The target is an acyl carrier protein from Bacteroidales.

Target sequence: IFTMEINEFIEKFAEVVEVEDASALNADTKFRDLDEWSSLAGLSVITMFDEDFNVELTVAEFRQAVTVGDLYNMLEK

Starting binder sequence: SERMRRRVAERARRILRRDASAEFIEYAGDQFEEFRDEVEERRRRERDDERRRREAEKELAFADEMLELFRAAR

Predicted structure:
């Protein structure tokens, strides 16, 4: 049922993590390597899944994710 | 930034009130503690910048508030 495009997901991700140039991101980006990645970024992503997408992203699932594409694919549970 | 802190605080509180898992509560507490440690380290290195020092004070107050909340939830 879920049909969001990855670019729309990337824009949301960039907003909550506060990445300045969303166009520099893609599915292969390792998000923990971003200069903007902070100790609050993980919480921002988990709470984004809950609030913006109505999907529970567990801590275990978040820890398994390496790239932005991995996070995007977790929207389809 | 202050926008990020406000957003994450509002959303995390909402989850906590609804039915937060023990896994989420522990993770959030650990992340706020790590954030607090990072702010203290940055504050020490940037003590010559009054604007940044005042921002760090706000960040520490935020972290302390969130830690109180999530530690009590454990």
């Amino acid at each position: 049922i879920f049909t969001m495009e990855i670019n729309e997901f990337i824009e949301k991700f960039a907003e909550v993590v506060e990445v300045e140039d969303a166009s520099a991101l893609n599915a292969d980006t390792k998000f923990r390597d971003l200069d903007e990645w902070s100790s609050l970024a993980g919480l921002s992503v988990i709470t984004m899944f809950d609030e913006d997408f109505n999907v529970e992203l567990t801590v275990a699932e978040f820890r398994q994710a390496v790239t932005v594409g991995d996070l995007y694919n977790m929207l389809e549970k | 930034s202050e926008r990020m802190r406000r957003r994450v605080a509002e959303r995390a509180r909402r989850i906590l009130r609804r039915d937060a898992s023990a896994e989420f509560i522990e993770y959030a507490g650990d992340q706020f503690e790590e954030f607090r440690d990072e702010v203290e380290e940055r504050r020490r290195r940037e003590r010559d910048d009054e604007r940044r020092r005042r921002e760090a004070e706000k960040e520490l107050a935020f972290a302390d508030e969130m830690l109180e909340l999530f530690r009590a939830a454990r």

Every structure and outcome here is a computer model's prediction, and none comes from an experiment.

The first mutant changes binder Glu23 to Trp and Phe24 to Met, both in helix 2. Glu23 touches target Val59 and hydrogen-bonds to the Ala60 backbone, while Phe24 rests on Leu43, Ile46 and Thr47. Swap these in and the binder is predicted to end up far weaker. The model finds no reliable placement for it. Losing a ring from that largely hydrophobic patch may be responsible, but neither substitution is tested alone.

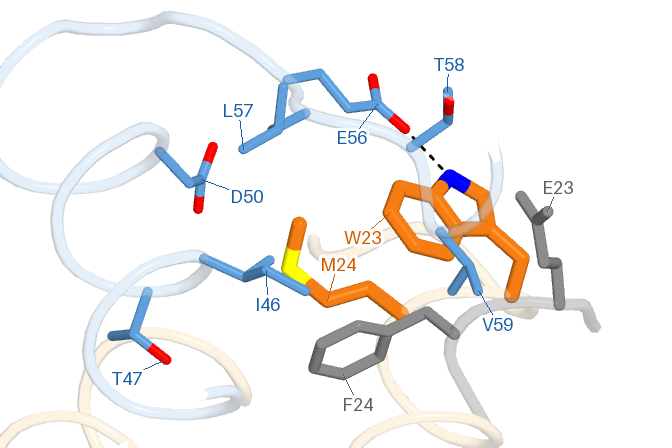
Glu23 to Trp and Phe24 to Met near target Ile46, Thr47 and Val59, with old side chains gray, new ones orange and target residues blue. Dashes in these pictures mark polar contacts in a single prediction; some don't hold up in repeat predictions, and the text doesn't count them.

Next, binder Arg5, which grazes target Leu40 from helix 1, goes to Phe, and Glu23, beside Val59, goes to Gln. The predicted hold is neither tighter nor looser. Phe5 settles against Leu40, and Gln23 keeps Val59 but loses the Ala60 hydrogen bond. Small gains and losses may cancel, and the starting design stays.

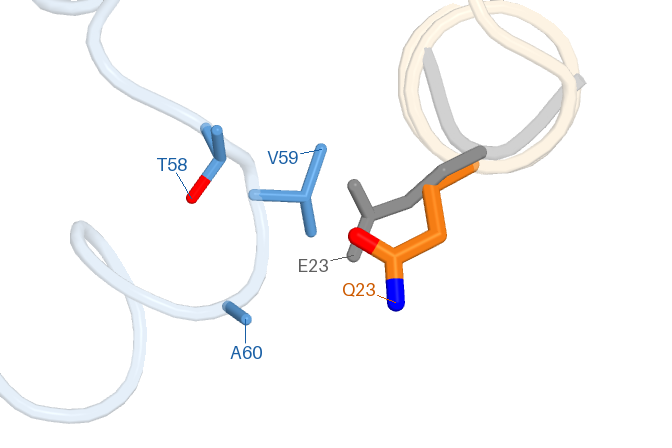
Glu23 to Gln beside target Thr58, Val59 and Ala60.

Another mutant takes binder Glu23 to Phe and Phe24 to Gln, altering the contacts with target Val59 and the Leu43 patch. If these are applied, binding is expected to fall sharply. Again no dependable pose emerges. Polar Gln seems a poor partner for that patch, though bulk at position 23 could also contribute.

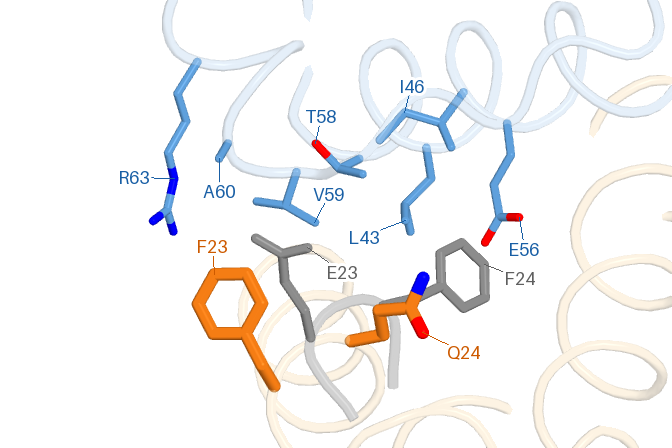
Glu23 to Phe and Phe24 to Gln near target Leu43, Ile46 and Val59.

Binder Arg18, in helix 1, forms a salt bridge with target Asp50. Changing Arg18 to Tyr makes for a much worse binder in the model. Tyr18 finds no lasting contact, probably because a neutral ring cannot replace the charge pairing.

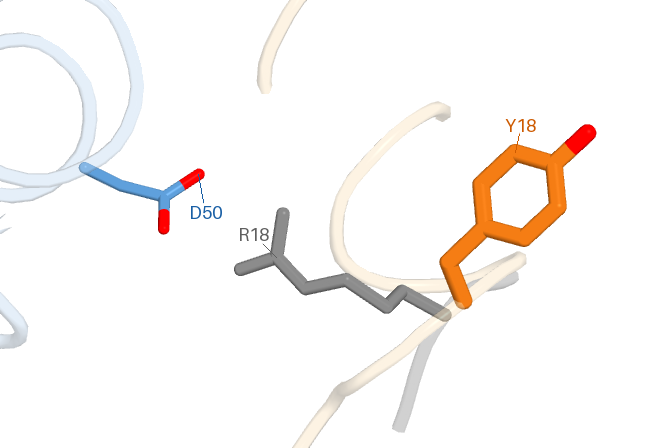
Arg18 to Tyr beside target Asp50.

Binder Arg3, which just brushes target Glu18, now goes to Tyr, along with Phe24 to Tyr over Leu43, Ile46 and Thr47. With both swapped in, the modelled binder ends up far weaker. Tyr3 makes no stable contact, and Tyr24 leaves the patch for Val59. Every replacement of Phe24 has fared badly, suggesting that the site prefers a wholly nonpolar ring, although each came with a second substitution.

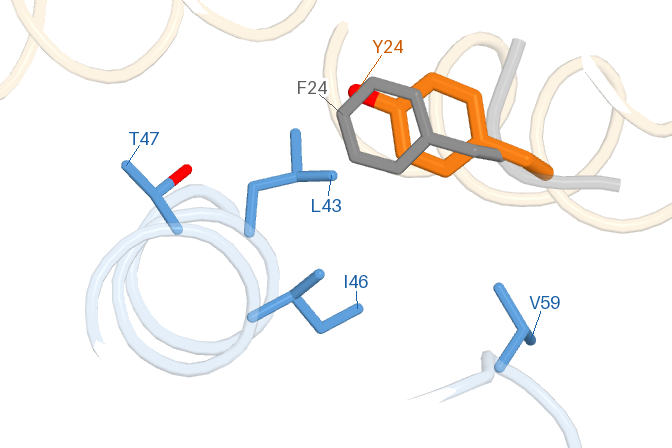
Phe24 to Tyr with target Leu43, Ile46, Thr47 and Val59.

The next change is Ala28 to Leu, where binder helix 2 lies against target Leu43. The computed hold is looser. Leu28 meets Ile46 instead, and binder Glu23 loses Val59. The larger side chain probably disturbs a close fit that Ala allows.

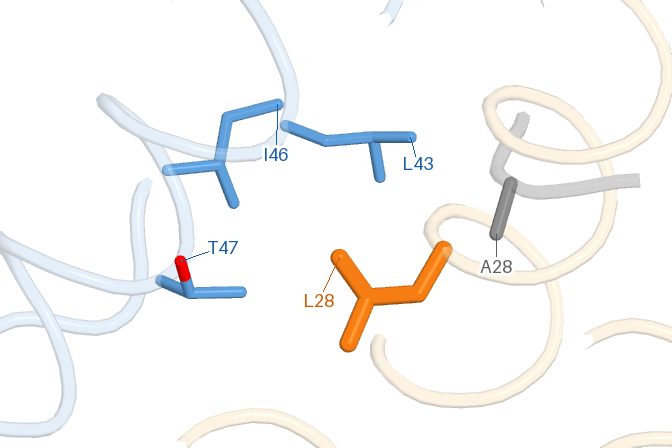
Ala28 to Leu near target Leu43, Ile46 and Thr47.

Binder Val8 touches the same target Leu43 from helix 1. If Val8 is changed to Lys, predicted binding drops steeply. The model cannot place the binder with confidence. Although the target is acidic, this spot is hydrophobic, and burying a charge here is likely costly.

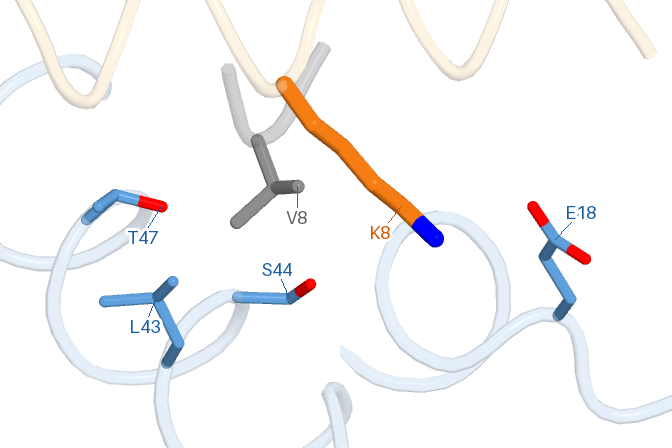
Val8 to Lys near target Leu43, Ser44 and Thr47.

Binder Ile15, in helix 1, rests on target Thr47 and Asp50, while Arg52, in helix 3, has no regular target contact. Together, Ile15 to Arg and Arg52 to Val make for a better predicted binder. Arg15 reaches target Glu56 to form a salt bridge, and Val52 stays out of the interface. The new charge pair is the likelier cause, and both substitutions are carried forward.

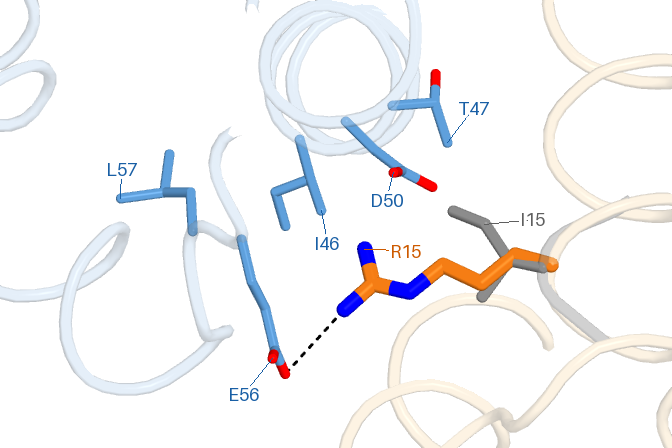
Ile15 to Arg near target Thr47, Asp50 and Glu56.

In the best design so far, Gln31 of helix 2 hydrogen-bonds to the backbone of target Ser39. Change Gln31 to Arg and the binder is predicted to end up stronger. Arg31 lies near target Arg63, a like charge, so the contacts do not explain the gain. Attraction to the target's overall negative charge is one possibility. The substitution is kept.

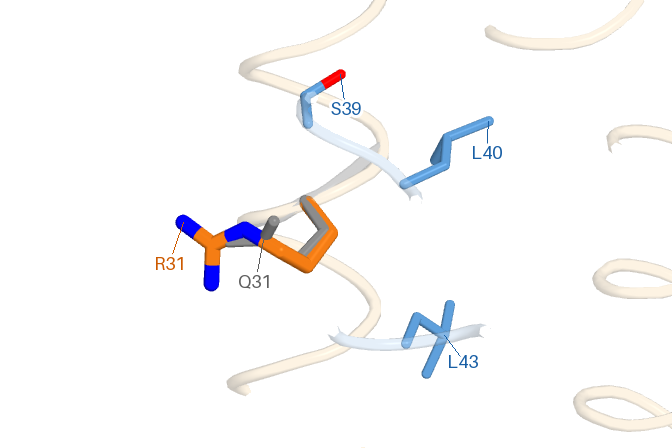
Gln31 to Arg near target Ser39, Leu40 and Leu43.

The next change is Arg7 to Gln with Arg11 to Met, both in binder helix 1. Arg7 pairs with target Glu15 and touches Val16, while Arg11 pairs with Asp52 and lies along Thr47 and Glu51. The modelled hold loosens. Gln7 only skims Thr47, and Met11 rests on Ile46, Thr47 and Asp50. That packing apparently cannot repay the lost salt bridges.

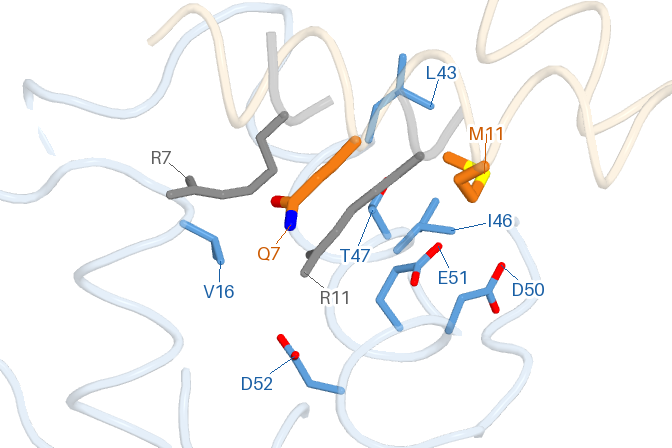
Arg11 to Met and Arg7 to Gln near target Val16, Thr47, Glu51 and Asp52.

Binder Arg15 is paired with target Glu56. If Arg15 is changed to Asn, binding is expected to go far down. Asn15 holds no steady contact. Short and polar, it seems to offer neither the reach and charge of Arg nor the packing of the original Ile.

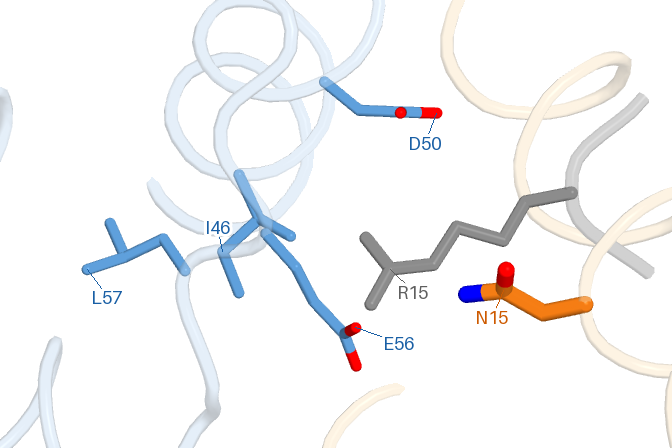
Arg15 to Asn near target Asp50 and Glu56.

Binder Arg3 sits at the fringe of target Glu18, and Val8 touches Leu43 and Ser44. Arg3 to His with Val8 to Ile leaves predicted binding essentially unchanged. His3 has no persistent contact, while Ile8 adds Leu40 as binder Met4 loses it. Position 8 appears to tolerate a slightly larger nonpolar side chain, but the mutant is not kept.

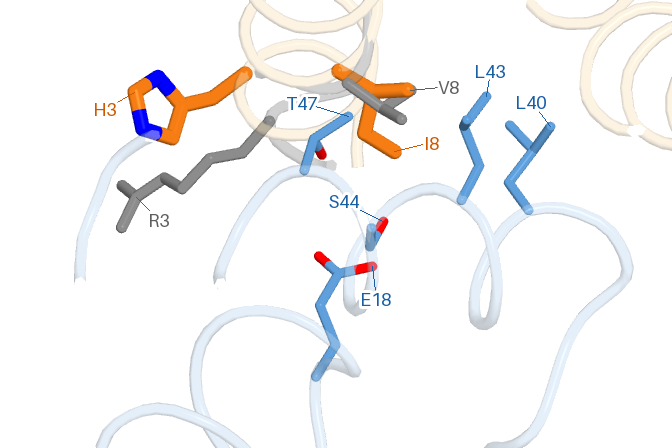
Val8 to Ile and Arg3 to His near target Glu18, Leu40, Leu43 and Ser44.

Binder Arg5 makes only glancing contact with target Leu40. Swap Arg5 to Trp and the mutant is predicted to bind much like the best design so far. Trp5 also just grazes Leu40. Taken with the earlier Phe, this suggests a peripheral position where a ring adds little, and Arg5 stays.

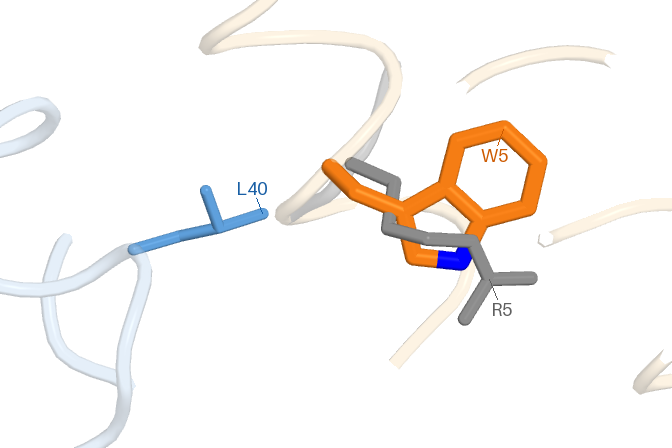
Arg5 to Trp beside target Leu40.

The next change is Glu38 to Asn, at a binder helix 2 residue that hydrogen-bonds to target Ser39. The computed hold is about the same. The shorter Asn38 scarcely reaches Ser39, so that bond probably contributes little. Glu38 is retained.

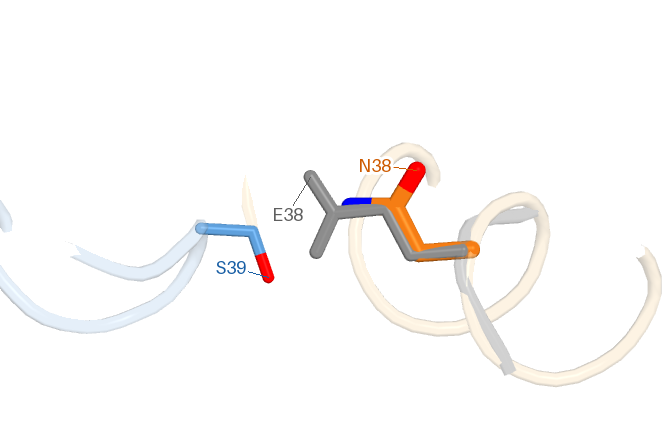
Glu38 to Asn beside target Ser39.

Binder Arg11 pairs with target Asp52, and Tyr27 of helix 2 covers Gly42, Leu43, Ile46, Val59 and Phe62. If Arg11 to Lys and Tyr27 to His are applied, modelled binding falls a long way. The binder shifts position, Lys11 keeps Thr47 and Glu51 but loses the salt bridge, and His27 retains only Val59. A smaller, more polar ring probably fills this site poorly, though the two effects cannot be separated.

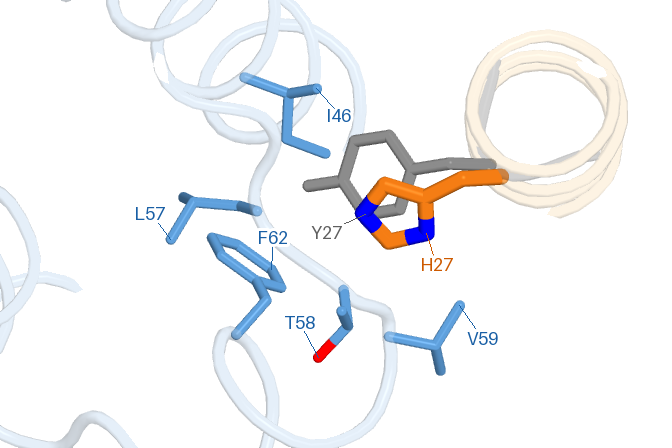
Tyr27 to His near target Ile46, Val59 and Phe62, with the old binder laid onto the new pose.

Binder Met4, in helix 1, touches target Glu18, Leu40 and Ala41, and its backbone hydrogen-bonds to Glu18. Glu23 meets Val59 and the Ala60 backbone. Met4 to Thr with Glu23 to Asp makes for a better binder by prediction. Thr4 touches Glu18 and hydrogen-bonds to it through its side chain, while Asp23 keeps only Val59. Binder Arg15 also gains a salt bridge to Asp50 and a hydrogen bond to the Leu57 backbone. The shorter side chains may let the binder seat better, though neither can be credited alone. Both are carried forward.

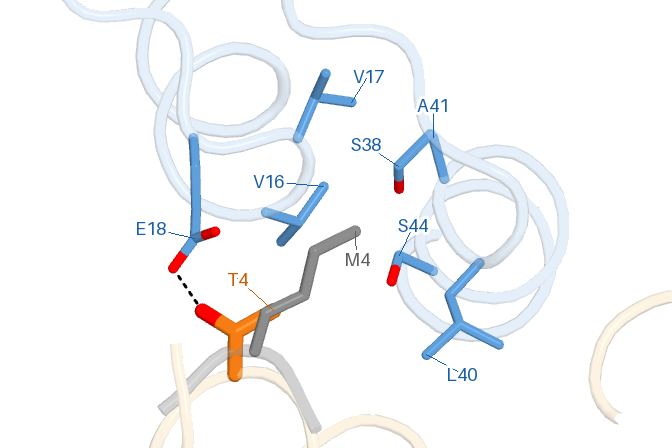
Met4 to Thr near target Glu18, Leu40 and Ala41.

Binder Thr4, bonded to target Glu18, now goes to Val, and Val8, against Leu43 and Ser44, goes to Ile. With these swapped in, the binder is predicted to end up weaker. Val4 still touches Glu18 but has no hydroxyl to bond with it. Ile8 adds Leu40, while binder Phe24 loses Thr47 and Tyr27 loses Leu43. Since Ile8 appeared in an earlier neutral mutant, the missing hydroxyl is the likelier cause, though it is not isolated.

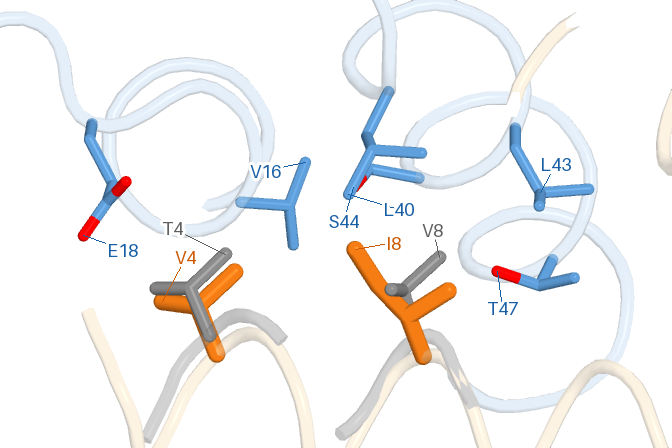
Val8 to Ile and Thr4 to Val near target Glu18, Leu40 and Leu43.

The best design overall carries Met4 to Thr, Ile15 to Arg, Glu23 to Asp, Gln31 to Arg and Arg52 to Val. It has a confidently modelled interface and is predicted to bind far better than the start.

Final binder sequence: SERTRRRVAERARRRLRRDASADFIEYAGDRFEEFRDEVEERRRRERDDERVRREAEKELAFADEMLELFRAAR

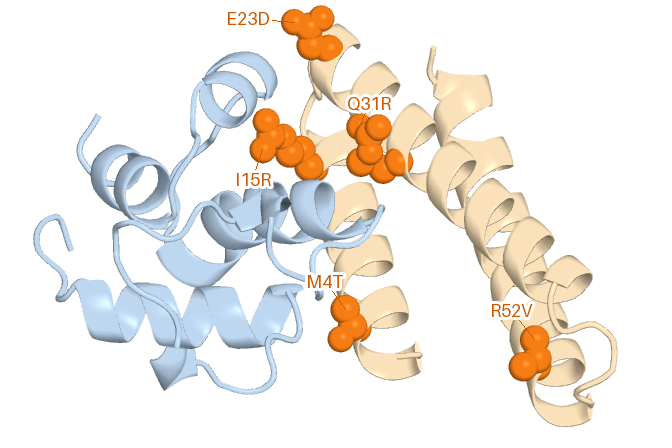
The final complex, with the target pale blue, the binder pale orange and side chains that differ from the start as orange spheres.

For this target, the predictions favor a closely fitted hydrophobic center bordered by positive charge. At the center, binder Phe24 and Tyr27 cover the surface around target Leu43 and Ile46, supported by a nonpolar residue at position 8 and a small Ala28. Phe32 and Phe35 cover target Leu40 but were never varied.

Along the border, the models favor arginines at binder positions 7, 11, 15 and 18, which reach target Glu15, Asp52, Glu56 and Asp50. They also favor Arg31, which hydrogen-bonds to the target Ser39 backbone in the final model. Thr4 facing target Glu18 and Asp23 beside Val59 are favored as a pair, while binder positions 5 and 38 seem tolerant.

The predictions argue against charge at binder position 8, bulk at 28, replacing the rings at 24 or 27, and trading salt-bridging arginines for neutral side chains.